# Designing a minibinder for bacterial L-fucose mutarotase

Target, bacterial L-fucose mutarotase: MLNKIPKLLAPELVKAMMEMGHGDELVLADANFPGHALHSRVIRCDGTGIPELLDAILELFPLDHYADYQAALMSVVPGDSTVPVVWDTYKEIISGHDKEAVISHEERFAFYTRARSAYAIVVTGEEALYGNIILKKGVIKSV

Starting minibinder: SNEEYEELIEMLENLIEDVEEYADEDDEEMQELLKMMKKILKLMEEGASAEEVKEAYNEAKEYVDEHIKSYRSEQTIDLLEYIVEQLIELEQQ

Backbone model:
């Protein structure tokens, strides 16, 4: 453990976040997302939900304001009656760290294509349906 | 391209491994799904048309809808559908 680094952040995750370049994407995957099928770089955080992990990540992780969106969610597929209540929680957390952030909603297959191209997929214990979120890394701003 | 086609084969191989990890060996319904997924893989490895692969996918989807009906198996079927749609796009190029 180190000062200033949230306790929830595993060393492997901090390493990946430091290695990511401007515009690289990080996927936080719910427990049912087939991350290992989609990607060769998978980081396991199975004991953690996405809300608390997201909050901890955003203490260190700048979002990309050169892009039209800073985060992305997968749209509920046609014919699915699911109402993803966790999305309001994500919006509140993101707004607390970056009040200019825009969250895009991606069609299911477009979401899979972006997840394939991400820097890494973080597998979590989040059980909320449609709980996956993609974060786009920005630049470090000086004061 | 051949590289894009190989990526789809690798994706299906990894998805089969994912199902093998979470499906109990005694779960006859999950073992049948694995057989159907391996049939799809074999069709792709042999260069079968996207239509033939899609027909095998439709059989797997019907089986899951009728016999398994778990959220995780629905995610597996969603990724299979993605692979088929990517294959159709490649065949149209």
């Amino acid at each position: 453990m180190l000062n200033k680094i949230p306790k929830l952040l595993a060393p492997e995750l901090v390493k990946a976040m430091m290695e990511m370049g401007h515009g690289d994407e990080l996927v936080l995957a719910d427990a049912n997302f087939p991350g290992h099928a989609l990607h060769s770089r998978v980081i396991r955080c199975d004991g953690t939900g996405i809300p608390e992990l997201l909050d901890a990540i955003l203490e260190l992780f700048p979002l990309d304001h050169y892009a039209d969106y800073q985060a992305a969610l997968m749209s509920v597929v046609p014919g699915d009656s699911t109402v993803p209540v966790v999305w309001d929680t994500y919006k509140e957390i993101i707004s607390g760290h970056d009040k200019e952030a825009v969250i895009s909603h991606e069609e299911r297959f477009a979401f899979y294509t972006r997840a394939r191209s991400a820097y890494a997929i973080v597998v979590t214990g989040e059980e909320a349906l449609y709980g996956n979120i993609i974060l786009k890394k920005g630049v470090i701003k000086s004061v | 391209s051949n590289e894009e086609y190989e990526e789809l084969i690798e994706m299906l191989e990894n998805l089969i491994e994912d199902v093998e990890e979470y499906a109990d060996e005694d779960d006859e319904e999950m073992q049948e799904l694995l057989k159907m997924m391996k049939k799809i893989l074999k069709l792709m490895e042999e260069g079968a048309s996207a239509e033939e692969v899609k027909e095998a996918y439709n059989e797997a989807k019907e089986y899951v809808d009728e016999h398994i009906k778990s959220y995780r198996s629905e995610q597996t079927i969603d990724l299979l559908e993605y692979i088929v749609e990517q294959l159709i796009e490649l065949e149209q190029q």

All structures and binding effects described here are computed predictions rather than measurements.

## Helices 1 and 4 around the target's Asn32 to Leu38

What happens when the binder takes Asn14 to Leu and Arg72 to Ser? Asn14, on helix 1, rests against the target's Ala37, while Arg72, on helix 4, only grazes the target's Asn32.

Prediction: This candidate is expected to be a weaker binder than the starting design, which remains the reference, meaning the best design so far. Both new residues keep the old contacts, but the binder's Leu79 loses the target's Tyr112. The contacts at the replaced positions do not explain the decline.

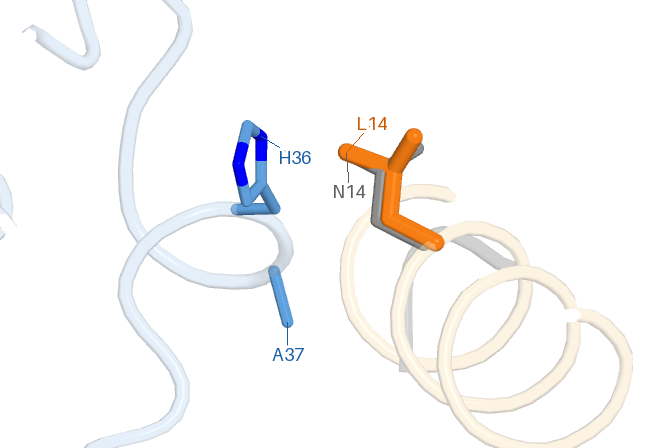
Asn14 to Leu beside His36 and Ala37, with the old side chain gray, the new one orange and the target's residues blue. These views use one predicted model apiece and draw its polar contacts as dashes; a bond that most other predictions lack is treated as absent in the text.

How does the binder fare with Glu7 to Met and Leu79 to Thr? Glu7, on helix 1, forms a salt bridge with the target's Arg116, and Leu79, on helix 4, lies against the target's Pro34, Leu38 and Tyr112.

Prediction: The pair is predicted to impair binding and is dropped. Met7 hardly reaches Arg116, and Thr79 keeps only Pro34. The binder's Met11 and Asp78 also lose the target's Leu38 and Tyr112, respectively. Either the missing charge pair or a hydroxyl group in a nonpolar patch could be responsible.

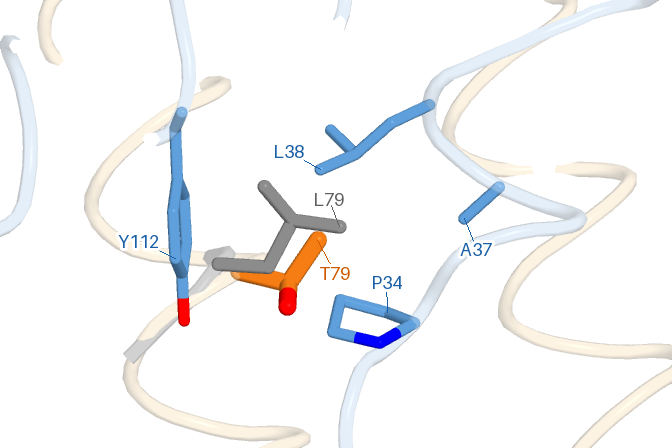
Leu79 to Thr, with the target's Pro34, Ala37, Leu38 and Tyr112.

What follows from Tyr71 to Gly and Tyr82 to Glu on the binder's helix 4? Tyr71 touches the target's Asn32 and Leu129. Tyr82 sits against the target's Phe109, Tyr112 and Arg116, and hydrogen-bonds to Thr113 and Arg116.

Prediction: The candidate is predicted to bind far more weakly, so the reference stands. It cannot be placed reliably on the target. Losing the aromatic rings probably removes much buried surface, and glycine may also loosen the helix.

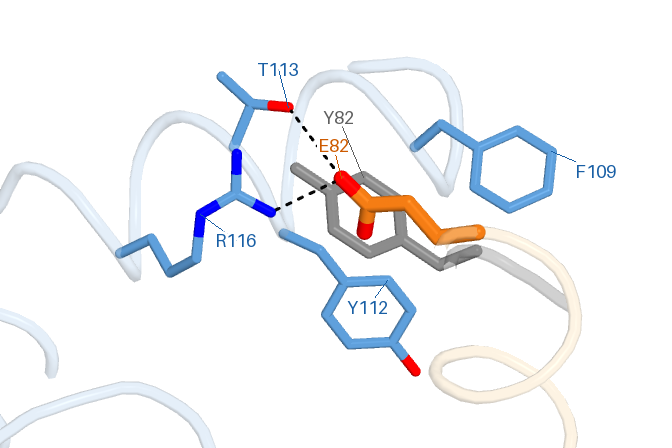
Tyr82 to Glu, with the target's Phe109, Tyr112, Thr113 and Arg116.

What about Glu28 to Pro together with Tyr71 to Asn? The binder's Glu28, on helix 2, has no lasting contact with the target, while Tyr71 meets the target's loop residues Asn32 and Leu129.

Prediction: These replacements are predicted to improve binding, and the candidate becomes the reference. Asn71 keeps Leu129 and the binder's Arg72 settles against Asn32, although Leu79 slips off the target's Tyr112. A smaller residue at 71 may make room for Arg72, but the proline could also contribute by stiffening the binder.

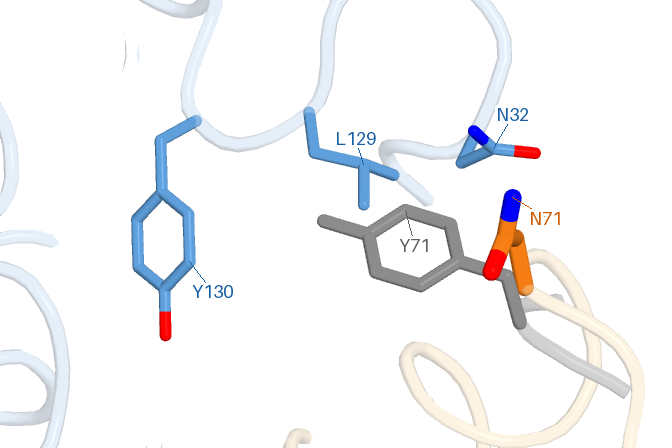
Tyr71 to Asn, with the target's Asn32, Leu129 and Tyr130.

## From the target's Arg116 across to Ala37 and Pro34

How do Glu7 to Arg and Gln86 to Glu affect the binder? Glu7 pairs with the target's Arg116, and Gln86, on helix 4, brushes the target's Thr113 and Arg116.

Prediction: Binding is expected to stay about the same, and neither replacement is kept. Arg7 puts a positive charge near Arg116, while the binder's Glu86 and Glu4 form salt bridges with it. The new attraction plausibly offsets the repulsion.

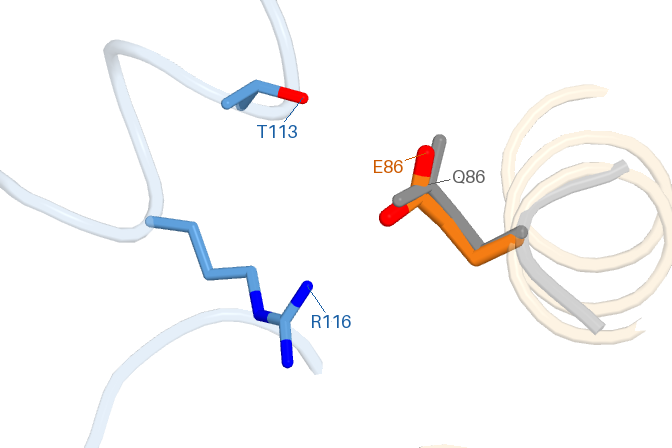
Gln86 to Glu, with the target's Thr113 and Arg116.

What is the effect of Asn14 to Tyr with Arg72 to Gln? In the reference, Asn14 touches the target's Ala37, and Arg72 leans on the target's Asn32.

Prediction: By the score, this candidate is far inferior, and it is set aside. Tyr14 reaches the target's His36 as well as Ala37, but Gln72 lets go of Asn32. The binder's Leu15 also loses Ala37, and Asn71 loses the target's Leu129. The bulky ring may push helix 1 outward, or the shorter glutamine may leave the target's loop unsupported.

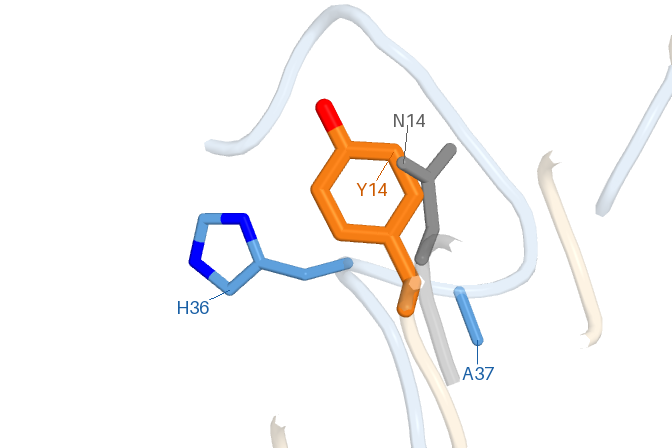
Asn14 to Tyr, with the target's His36 and Ala37.

What if the binder takes Arg72 to Tyr and Tyr82 to Asn? Arg72 contacts the target's Asn32. Tyr82 lies against the target's Phe109 and Tyr112 and hydrogen-bonds to Thr113 and Arg116.

Prediction: This is predicted to weaken binding greatly, leaving the reference in place. No dependable bound arrangement emerges. Asparagine is probably too small to cover the target's aromatic patch, and a tyrosine elsewhere on the helix does not appear to compensate.

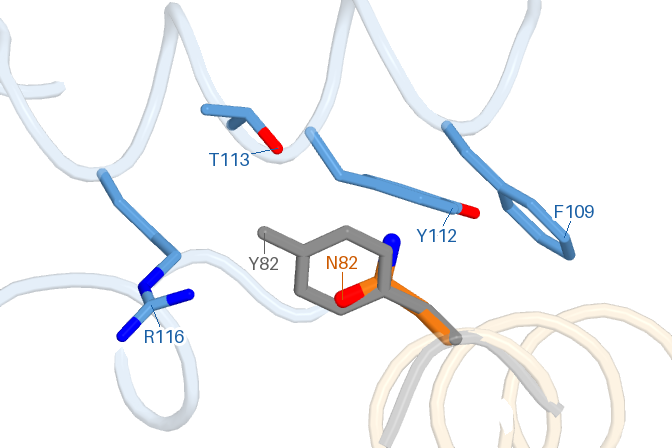
Tyr82 to Asn, laid onto the earlier design's pose, with the target's Phe109, Tyr112, Thr113 and Arg116.

How does the binder respond to Leu79 to Val and Gln86 to Asn? Leu79 now rests only on the target's Pro34, and Gln86 skims the target's Thr113 and Arg116.

Prediction: The candidate is predicted to bind more tightly and becomes the reference. Val79 touches both Pro34 and the target's Tyr112, while Asn86 makes no consistent contact. The binder's Gln75 gains a hydrogen bond to the target's Asp30, though Met11 loses the target's Leu38. Valine has roughly threonine's shape without the hydroxyl, so it may suit this nonpolar patch, although its effect cannot be separated from that of Asn86.

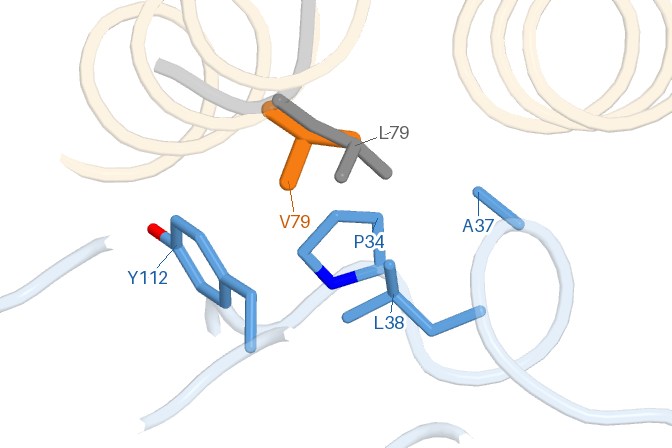
Leu79 to Val, with the target's Pro34, Ala37, Leu38 and Tyr112.

What comes of Val79 to Ile and Tyr82 to Ile? The binder's Val79 spans the target's Pro34 and Tyr112. Tyr82 covers the target's Phe109, Tyr112 and Arg116, with hydrogen bonds to Thr113 and Arg116.

Prediction: A much weaker binder is expected, and the candidate is discarded. Its position on the target is uncertain. Isoleucine has neither a flat ring nor a hydroxyl, which suggests that nonpolar bulk alone is insufficient at 82, though crowding at 79 may contribute.

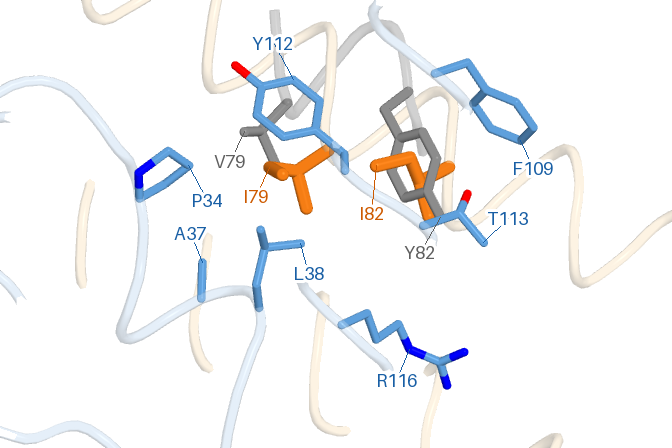
Tyr82 to Ile and Val79 to Ile, with target residues including Pro34, Phe109, Tyr112 and Arg116.

## Outside the contact surface

Do Glu21 to Gly and Lys42 to Gln make a difference? These binder residues lie on helices 1 and 2, respectively, and neither keeps in contact with the target.

Prediction: Predicted binding is essentially unchanged, and the reference stays. Gly21 and Gln42 do not engage the target either, which probably explains the lack of effect.

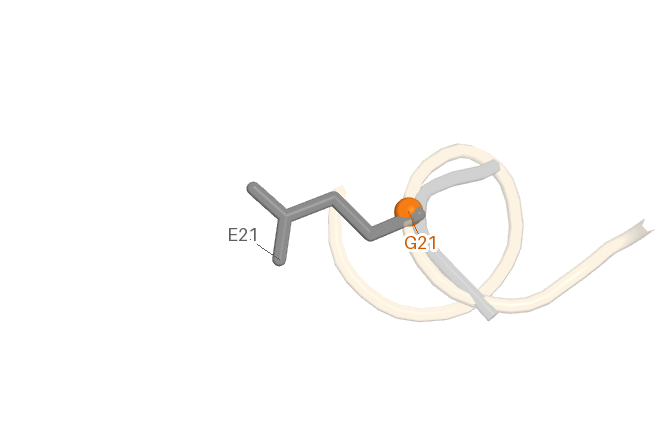
Glu21 to Gly, with no target residue near enough to be drawn.

## Helix 4 along the target's Arg108 to Arg116

What do Tyr82 to Ser and Glu85 to Lys do? Both binder residues touch the target's Phe109. Tyr82 also meets the target's Tyr112 and Arg116 and hydrogen-bonds to Thr113 and Arg116.

Prediction: The replacements are predicted to impair binding severely and are not carried forward. The modelled complex is too uncertain to show contacts. Serine retains a hydroxyl but probably cannot reach tyrosine's partners, and lysine adds positive charge facing a target helix that already bears arginines.

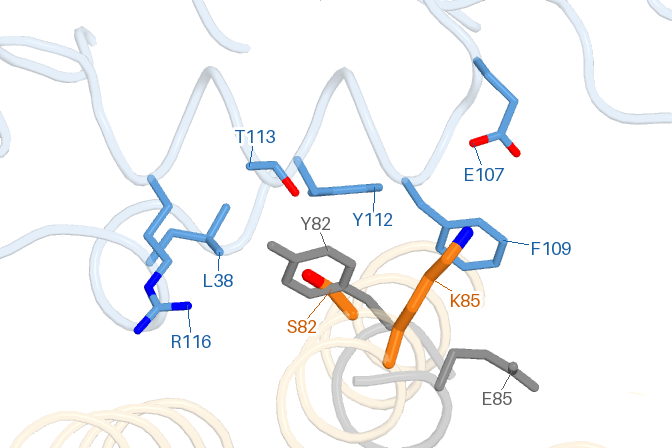
Tyr82 to Ser and Glu85 to Lys, with target residues including Phe109, Tyr112, Thr113 and Arg116.

How does a candidate with Glu81 to Gln and Glu85 to Gln compare? Both binder glutamates lie against the target's Phe109, and Glu81 forms a salt bridge with the target's Arg108.

Prediction: It is about level by the score, so the glutamates stay. Both glutamines still touch Phe109, and Gln81 hydrogen-bonds to Arg108. Side-chain length and a polar tip seem to matter more here than a full negative charge.

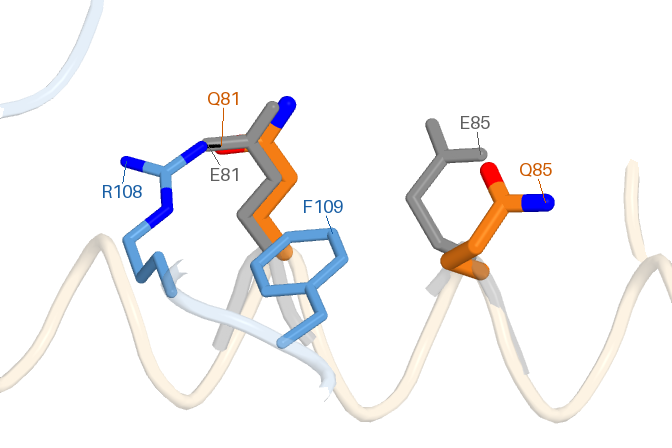
Glu81 to Gln and Glu85 to Gln, with the target's Arg108 and Phe109.

What results from Asp18 to Ser with Glu81 to Arg? Asp18, on the binder's helix 1, touches the target's Pro34, while Glu81 pairs with the target's Arg108 and rests on Phe109.

Prediction: This candidate is predicted to bind much more weakly and is dropped. Ser18 loses Pro34, and Arg81 keeps Phe109 but brings a like charge close to Arg108. The binder's Met11 regains the target's Leu38, yet Arg72 no longer lies against the target's Asn32, and Gln75 loses its bond to the target's Asp30. Since neutral glutamine is tolerated at 81, repulsion is a likelier cause than the lost salt bridge, though Ser18 may share the blame.

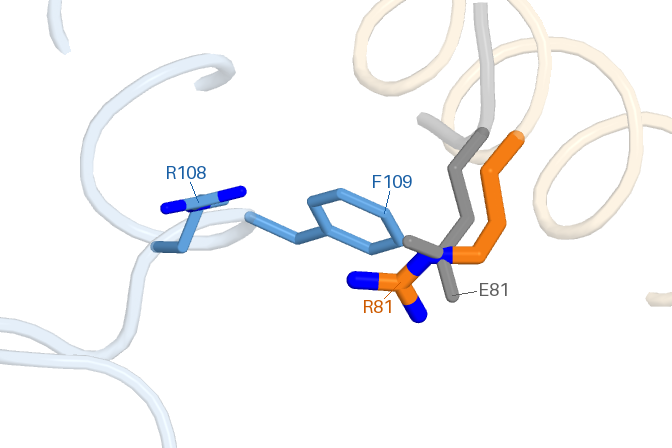
Glu81 to Arg, with the target's Arg108 and Phe109.

What happens when Arg72 to Leu accompanies Tyr82 to Asn? The binder's Arg72 meets the target's Asn32 through packing and a backbone hydrogen bond. Tyr82 engages the target's Phe109, Tyr112, Thr113 and Arg116.

Prediction: The reference stands, as the pair is predicted to weaken binding sharply. Leu72 still touches Asn32, but Asn82 keeps only a hydrogen bond to Arg116. The binder's Asn14 and Asp18 gain bonds to the backbone of the target's His36, while Gln75 and Val79 come away from the target's Asn32 and Pro34, respectively. The new polar contacts apparently cannot make up for the lost packing.

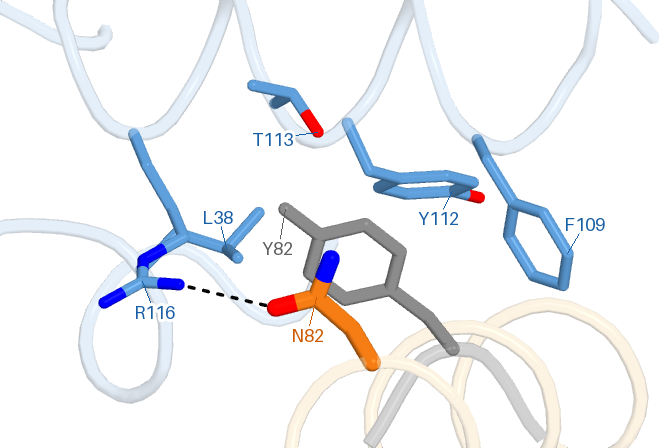
Tyr82 to Asn, with the target's Leu38, Phe109, Tyr112, Thr113 and Arg116.

Do Glu74 to Gly and Asn86 to Leu make a difference? Both residues sit on the binder's helix 4, and neither has a lasting contact with the target.

Prediction: Together they are predicted to strengthen binding, and the candidate becomes the reference. Gly74 remains out of contact, and Leu86 just brushes the target's Arg116. The binder's Tyr82 now also reaches the target's Leu38. Leucine, one helical turn away, may help seat that ring, but the direct contacts explain little and neither replacement is tested alone.

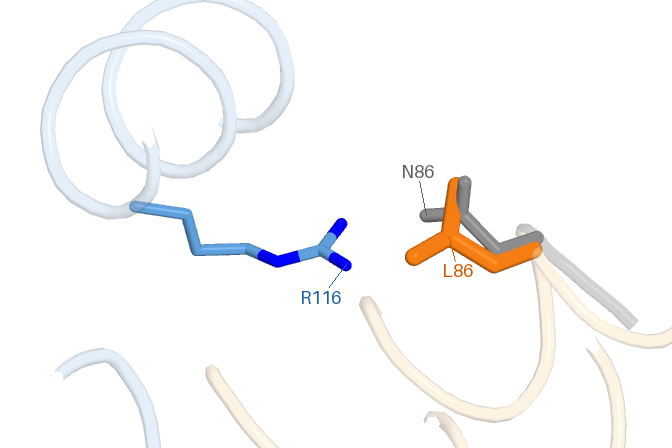
Asn86 to Leu, with the target's Arg116.

How does the binder fare with Met11 to Lys and Tyr82 to His? Met11, on helix 1, lies along the target's Arg116. Tyr82 nestles among the target's Leu38, Phe109, Tyr112, Thr113 and Arg116, hydrogen-bonding to Arg116 and to the side chain and backbone of Thr113.

Prediction: The candidate is far inferior by the score and is not kept. It finds no reliable placement on the target. Histidine's smaller, more polar ring probably fills the site poorly, and Lys11 may repel Arg116.

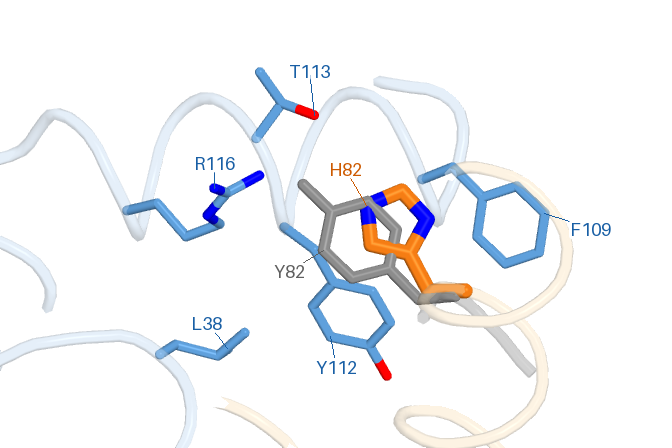
Tyr82 to His, laid onto the earlier design's pose, with the target's Leu38, Phe109, Tyr112, Thr113 and Arg116.

## The whole interface

The best design carries Glu28 to Pro, Tyr71 to Asn, Glu74 to Gly, Leu79 to Val and Gln86 to Leu, the last by way of Asn. It is expected to be a far stronger binder than the starting design, and its interface is modelled with confidence.

Its sequence: SNEEYEELIEMLENLIEDVEEYADEDDPEMQELLKMMKKILKLMEEGASAEEVKEAYNEAKEYVDEHIKSNRSGQTIDVLEYIVELLIELEQQ

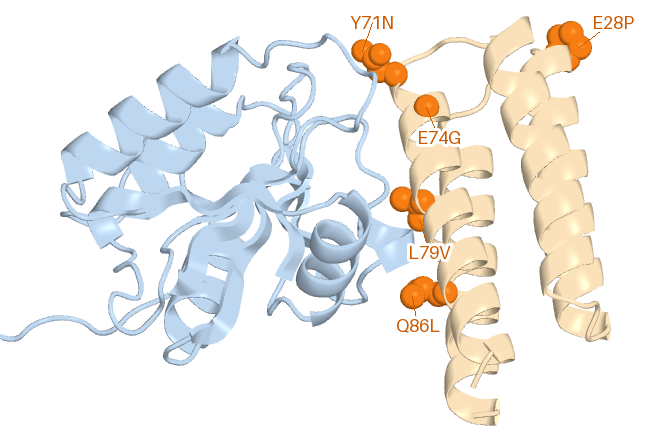
The final complex, with the target pale blue, the binder pale orange and the side chains that differ from the start as orange spheres.

The predictions favor, above all, tyrosine at binder position 82, where it fits among the target's Leu38, Phe109 and Tyr112 and hydrogen-bonds to Thr113 and Arg116. Every candidate with Glu, Asn, Ile, Ser or His there is predicted to bind far more weakly, although each also carries another replacement. Nearby, they favor a compact nonpolar valine at 79, facing the target's Pro34 and Tyr112.

Around this center, the favored binder offers Asp78 and Glu81 to the target's Arg108, Glu85 to its Phe109, and Glu7 and Met11 to its Arg116. Glutamine serves about as well at 81 and 85. The binder's Asn71, Arg72 and Gln75 meet the target's loops at Leu129, Asn32 and Asp30, while the binder's Asn14, Leu15 and Asp18 line the target's stretch from Pro34 to Ala37.

With the caution that all replacements come in pairs, the predictions argue against losing the binder's Tyr82 or Arg72, and against bulkier residues at 14, a polar group at 79, or positive charge at 81 or 85.